Editing a minibinder against a CHC2 zinc finger protein

The target is a CHC2 zinc finger domain-containing protein from uncultured Schaedlerella sp.

Target sequence, possibly one domain of the protein: MFIPPFSIADVADLLAIQRLQNDSSGSFPVVCPFCGDRRGKMNFCVWKDGEIKNTYHCYDCGAQGNMLQLYAELNGLSGEKRYKNAYWKIMRRLETVQKNALPISM

Starting binder sequence: GLRELQEDVEFLKAWSSNPGSPEDLVKDMLIAVKDNEKLLGPKAAKYIAVFEKGLKNDPKSVSSKFISDVINYMDRVAKAKAAAAQ

Every structure and binding effect described here is computed rather than measured.

Problem: With binder Phe11 to Leu and Asn72 to Ile, is the mutant predicted to be a poorer binder than the starting design?

Solution: Yes, poorer, so the starting design stays. In the binder's first helix, Phe11 rests against target Tyr83, Lys84 and Tyr87, and the smaller Leu loses Tyr83. That loss may outweigh the closer contact of binder Ile72 with target Phe2, though the two effects cannot be separated.

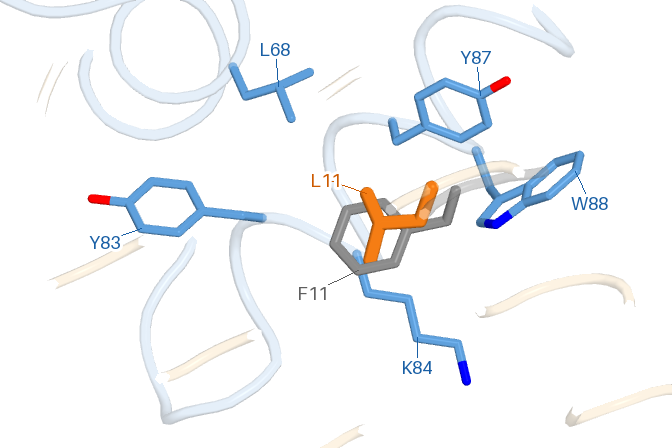
Binder Phe11 to Leu, with the old side chain gray, the new one orange and target residues, including Tyr83, Lys84 and Tyr87, blue. These views use one predicted model apiece and draw its polar contacts as dashes; the description keeps to bonds found in a majority of the models.

Problem: Could you say whether binder Phe11 to Asp is a favourable edit?

Solution: No, it is predicted to be unfavourable and is dropped. Asp still meets target Lys84 and Tyr87 but misses Tyr83. A short, charged side chain probably substitutes badly for a ring among these tyrosines.

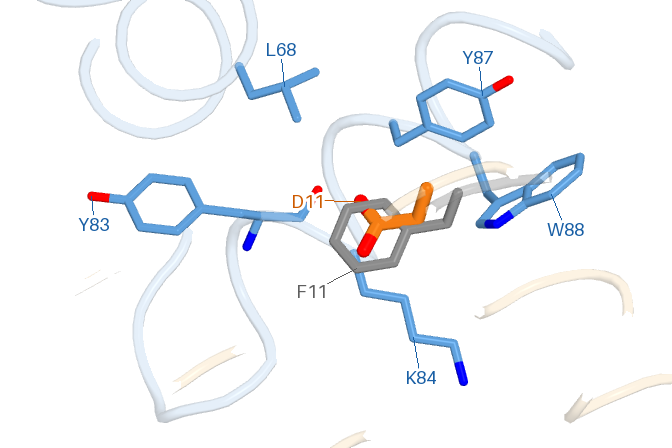
Binder Phe11 to Asp, beside target Tyr83, Lys84 and Tyr87.

Problem: Would binder Ala14 to Gly with Asp35 to Ile be a gain or a loss?

Solution: A predicted loss, so neither is kept. Gly lacks the methyl group that sits against target Pro4 and Tyr87, and Ile, in the second helix, cannot replace the salt bridge to target Lys81. Either could be responsible.

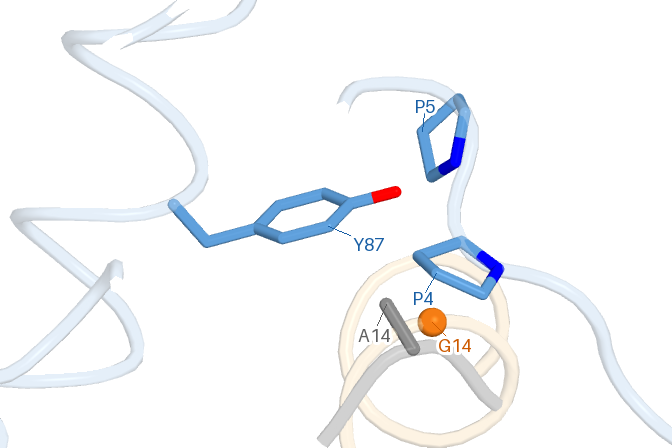
Binder Ala14 to Gly, near target Pro4, Pro5 and Tyr87.

Problem: Is the mutant with binder Gly20 to His a poorer binder than the best design so far?

Solution: No, it is modelled as equivalent and is not adopted. This loop position only grazes the target around Asn66, even with the larger side chain.

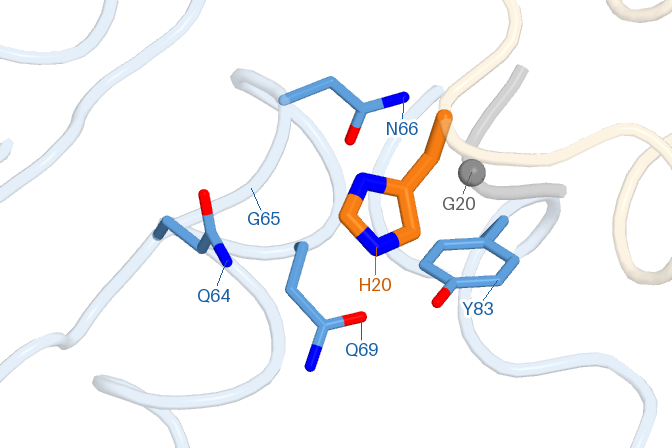
Binder Gly20 to His, near target Gln64, Gly65, Asn66 and Tyr83.

Problem: Is binder Lys13 to Arg with Ile71 to Leu a favourable change?

Solution: It is predicted to be neutral, and the starting design stays. Arg, also long and positive, lies against target Phe2 as Lys does. Leu, in the fourth helix, loses contact with Phe2, while binder Glu10 gains a hydrogen bond to target Tyr87, perhaps compensating.

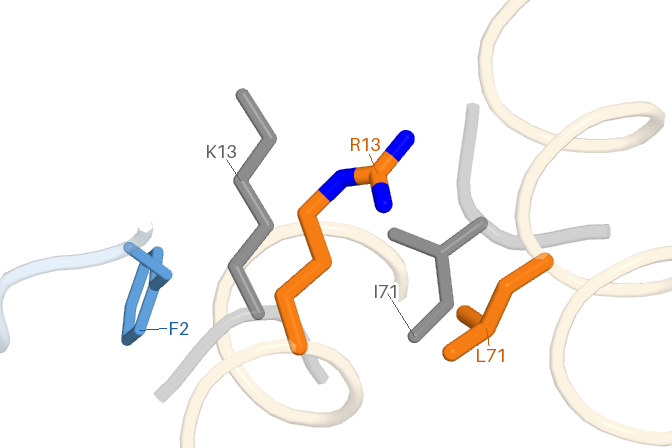
Binder Lys13 to Arg and Ile71 to Leu, with target Phe2.

Problem: Would binder Glu10 to His be a gain or a loss?

Solution: Neither one, by prediction, so Glu stays. His retains target Trp88, reaches Pro5 and hydrogen-bonds to Tyr87, but the backbone of binder Glu7 loses its hydrogen bond to target Trp88. Added contacts need not improve a design.

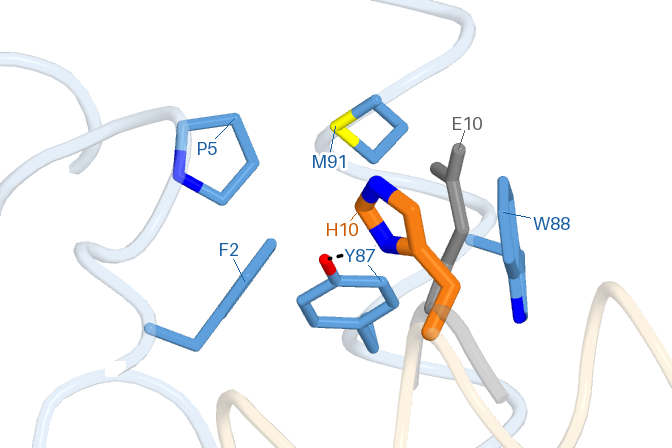
Binder Glu10 to His, beside target Pro5, Tyr87 and Trp88.

Problem: With binder Glu7 to Ser and Phe11 to Leu, is the mutant a poorer binder?

Solution: Yes, it is predicted to be far poorer and is discarded. The original residues lie against target Trp88 and the Tyr83 patch, respectively. The mutant cannot be placed reliably on the target, so weakening both footholds is only a possible explanation.

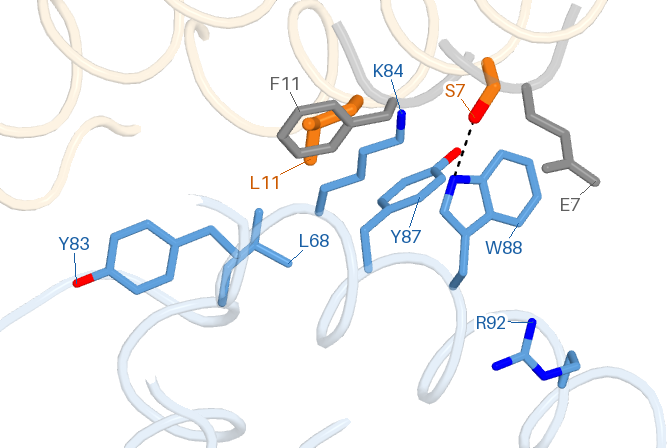
Binder Phe11 to Leu and Glu7 to Ser, with target Tyr83, Tyr87 and Trp88.

Problem: Could you say whether binder Glu10 to Lys with Asp28 to Asn is favourable?

Solution: Yes, it is predicted to be favourable, and both edits enter the best design so far. Lys10 spans target Tyr87 and Trp88, where Glu meets only Trp88, and a long, positive side chain can suit aromatic rings. Asn28, like Asp, just brushes target Glu80 and Tyr83, but removing its charge may ease repulsion from Glu80. Neither edit can take sole credit.

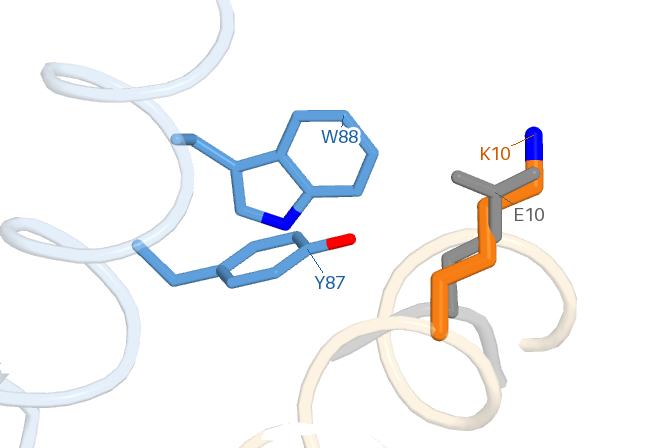
Binder Glu10 to Lys, beside target Tyr87 and Trp88.

Problem: Would binder Phe11 to Arg be a gain or a loss?

Solution: A large predicted loss, so Phe stays. The ring now contacts target Leu68 as well as Tyr83. Arg loses both and brings a positive charge close to target Lys84, which probably repels it.

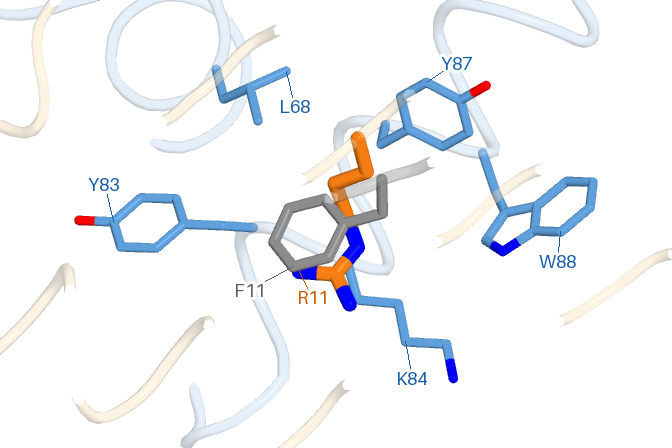
Binder Phe11 to Arg, among target Leu68, Tyr83, Lys84 and Tyr87.

Problem: Does binder Arg76 to Lys give a poorer binder than the best design so far?

Solution: No, the computed binding is equivalent, and Arg stays. The edit preserves the charge at a fourth-helix position where neither residue makes lasting contact with the target.

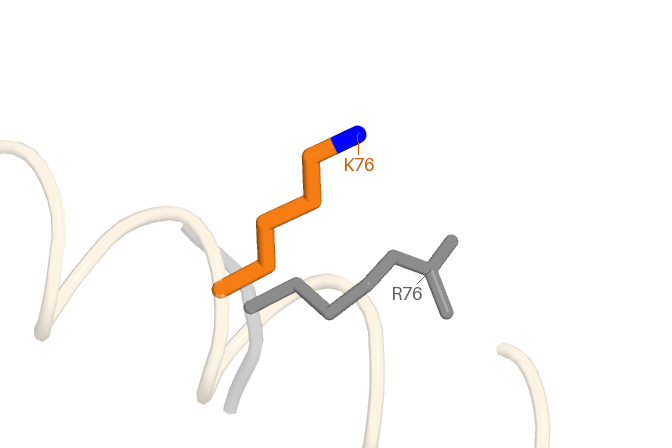
Binder Arg76 to Lys, with no target residue close enough to draw.

Problem: Is binder Lys13 to Gly with Pro19 to Tyr a favourable change?

Solution: No, it is predicted to be strongly unfavourable, and both are dropped. Gly gives up most of the contact with target Phe2, and Tyr leaves the place Pro occupies against target Lys53 and Thr55. Gaining a glycine and losing a proline may also loosen the binder's helix and loop.

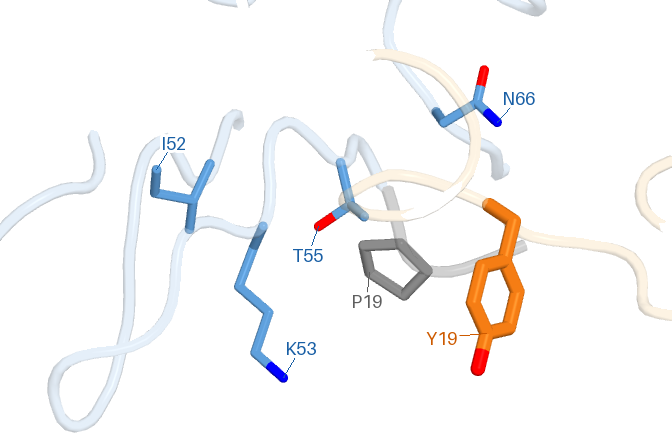
Binder Pro19 to Tyr, near target Lys53, Thr55 and Asn66.

Problem: Would binder Trp15 to Phe be a gain or a loss?

Solution: A predicted gain, and it is carried forward. At this first-helix position, Phe keeps target Leu68 and Tyr83 while giving up the polar Asn66 and Gln69. The smaller ring may fit the hydrophobic patch more comfortably, though the contacts alone do not explain the gain.

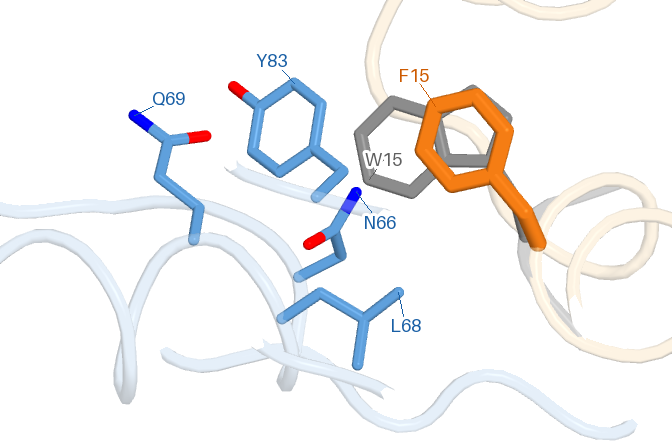
Binder Trp15 to Phe, with target Asn66, Leu68, Gln69 and Tyr83.

Problem: Is the mutant with binder Phe11 to Met a poorer binder than the best design so far?

Solution: Yes, far poorer in the prediction, so it is set aside. Met retains target Leu68, Lys84 and Tyr87 but loses Tyr83, and binder Lys10 and Ala14 also lose contacts. Hydrophobicity without the ring's shape seems insufficient.

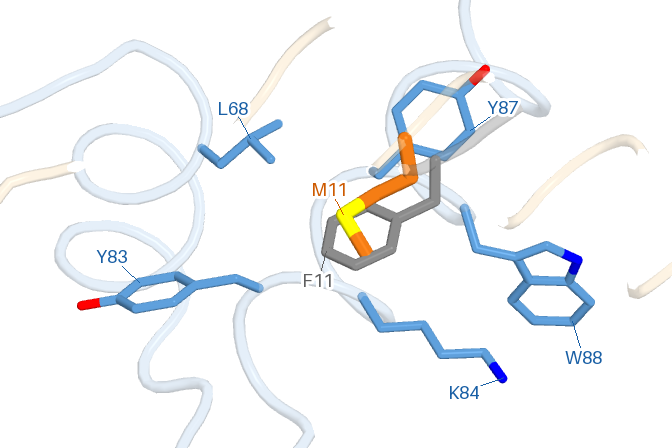
Binder Phe11 to Met, among target Leu68, Tyr83, Lys84 and Tyr87.

Problem: Could you say whether binder Phe11 to Thr is favourable?

Solution: No, it is computed to be very unfavourable, and Phe remains. Thr keeps target Lys84 and hydrogen-bonds to Trp88, but loses Leu68, Tyr83 and Tyr87. The new bond apparently cannot make up for so much lost packing.

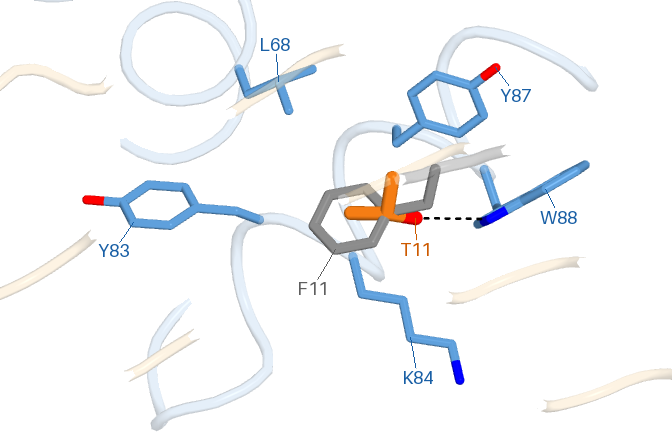
Binder Phe11 to Thr, with target Tyr83, Lys84, Tyr87 and Trp88.

Problem: Would binder Asp8 to Leu be a gain or a loss?

Solution: A large predicted loss, so Asp stays. Its salt bridge from the first helix to target Lys84 becomes simple packing, and binder Lys10, Ala14 and Ile71 lose contacts. Binder Asp35 pairs with that lysine instead without rescuing the mutant, suggesting that the placement of the charge matters.

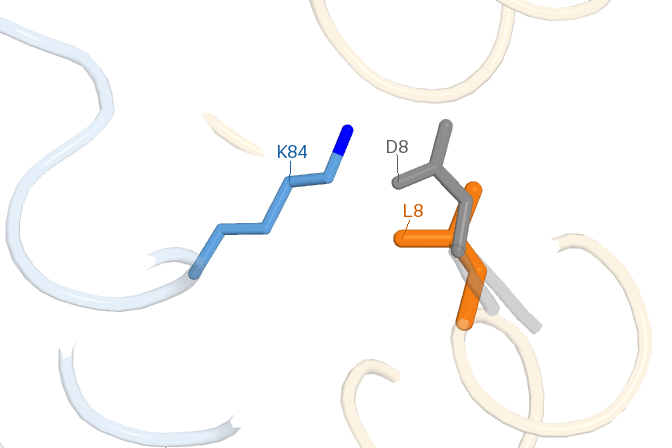
Binder Asp8 to Leu, beside target Lys84.

Problem: With binder Lys13 to Asn and Phe15 to Trp, is the mutant a poorer binder?

Solution: Yes, it is modelled as much poorer, and neither edit is kept. Trp regains target Asn66 and Gln69, undoing an earlier improvement. Asn still touches target Phe2, but binder Ile71 loses that ring and binder Ala14 loses target Pro4. The reversal probably contributes, while the share due to Asn is unknown.

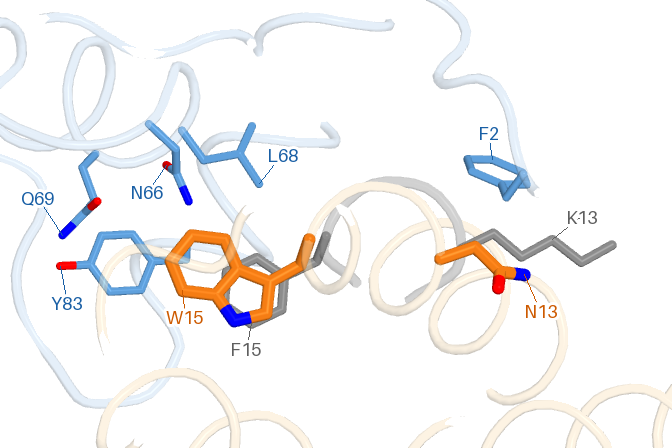
Binder Phe15 to Trp and Lys13 to Asn, with target Phe2, Asn66, Leu68 and Tyr83.

Problem: Is binder Glu7 to Lys a favourable edit?

Solution: It is predicted to be neither favourable nor harmful, and Glu stays. Lys still lies against target Trp88, although the hydrogen bond from the binder's backbone disappears. Neither that bond nor the negative charge appears essential.

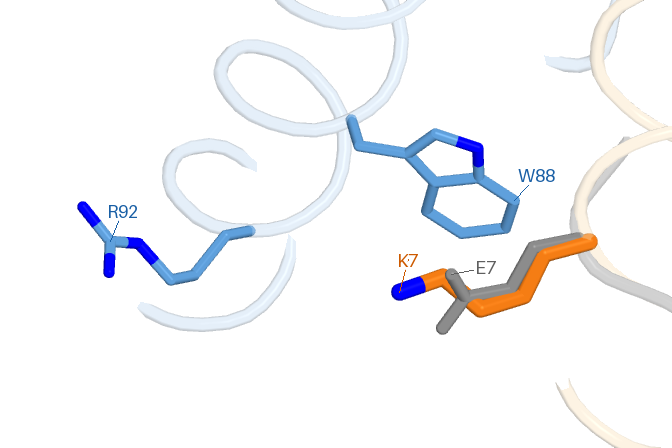
Binder Glu7 to Lys, near target Trp88 and Arg92.

Problem: Would binder Asn18 to Thr be a gain or a loss?

Solution: A predicted gain, and it is kept. In the loop, Asn hydrogen-bonds to the target backbone at Lys53, while Thr reaches it at both Lys53 and Asn54. Binder Pro19 takes over the backbone hydrogen bond to target Asn66 and settles against Lys53 and Thr55. The compact, branched Thr may seat the loop better.

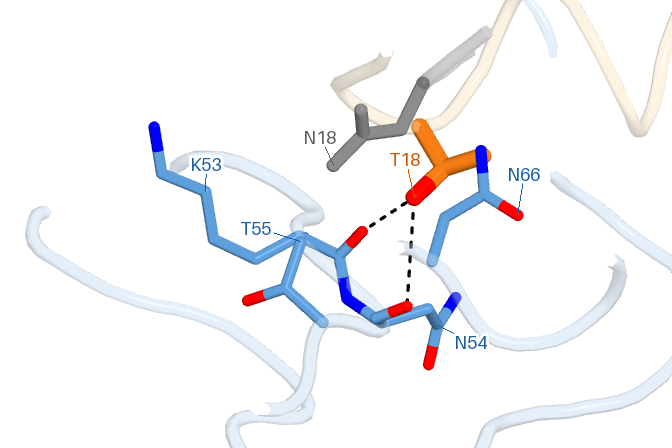
Binder Asn18 to Thr, with target Lys53, Asn54, Thr55 and Asn66.

Problem: With binder Glu4 to Ala and Asp35 to Glu, is the mutant poorer than the best design so far?

Solution: No, its predicted binding is equivalent, and it is not adopted. Glu4 only skims target Lys81 and Lys84, so Ala has little to lose, and Glu35 preserves the salt bridge to target Lys81.

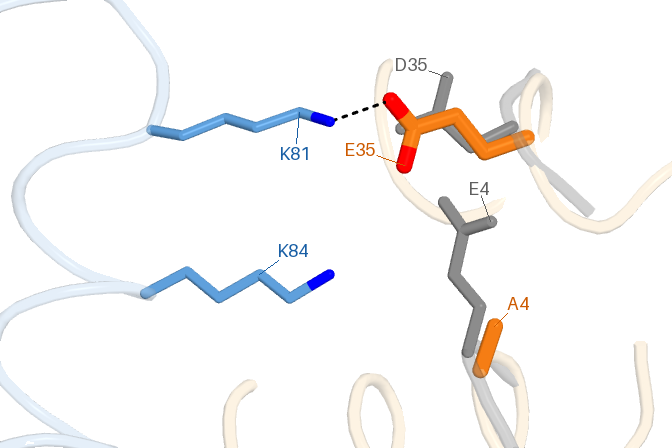
Binder Asp35 to Glu and Glu4 to Ala, with target Lys81 and Lys84.

The best design overall carries Glu10 to Lys, Trp15 to Phe, Asn18 to Thr and Asp28 to Asn. It is predicted to bind far better than the start, with a confidently modelled interface.

Final binder sequence: GLRELQEDVKFLKAFSSTPGSPEDLVKNMLIAVKDNEKLLGPKAAKYIAVFEKGLKNDPKSVSSKFISDVINYMDRVAKAKAAAAQ

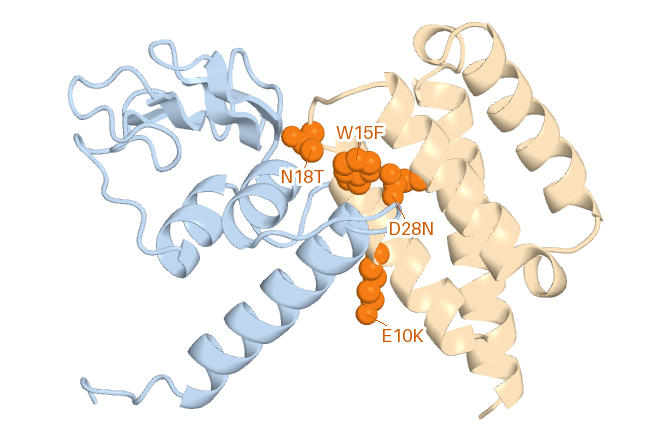
The final complex, with the target pale blue, the binder pale orange and side chains that differ from the start as orange spheres.

The predictions favor a first helix that lays phenylalanines at binder positions 11 and 15 against target Leu68 and Tyr83, with Phe11 also reaching Lys84 and Tyr87. Every mutant that replaces Phe11 fares worse, and Phe outperforms Trp at 15. Around this core, they favor Asp at binder position 8 for target Lys84, and accept Asp or Glu at 35 for target Lys81. In the binder's loop, they favor Thr18 bonding to the target backbone, with Pro19 alongside.

Long side chains of either charge serve at binder positions 7 and 10 beside target Trp88, and Lys10 is favored when paired with Asn28. Binder Ala14 supplies a small contact with target Tyr87, while binder Lys13 and the fourth helix cover target Phe2. The predictions argue against losing the ring at binder position 11 or the acid at 8. On the weaker evidence of paired edits, they also discourage Gly at 13 or 14, Tyr at 19, Ser at 7 and Ile at 35.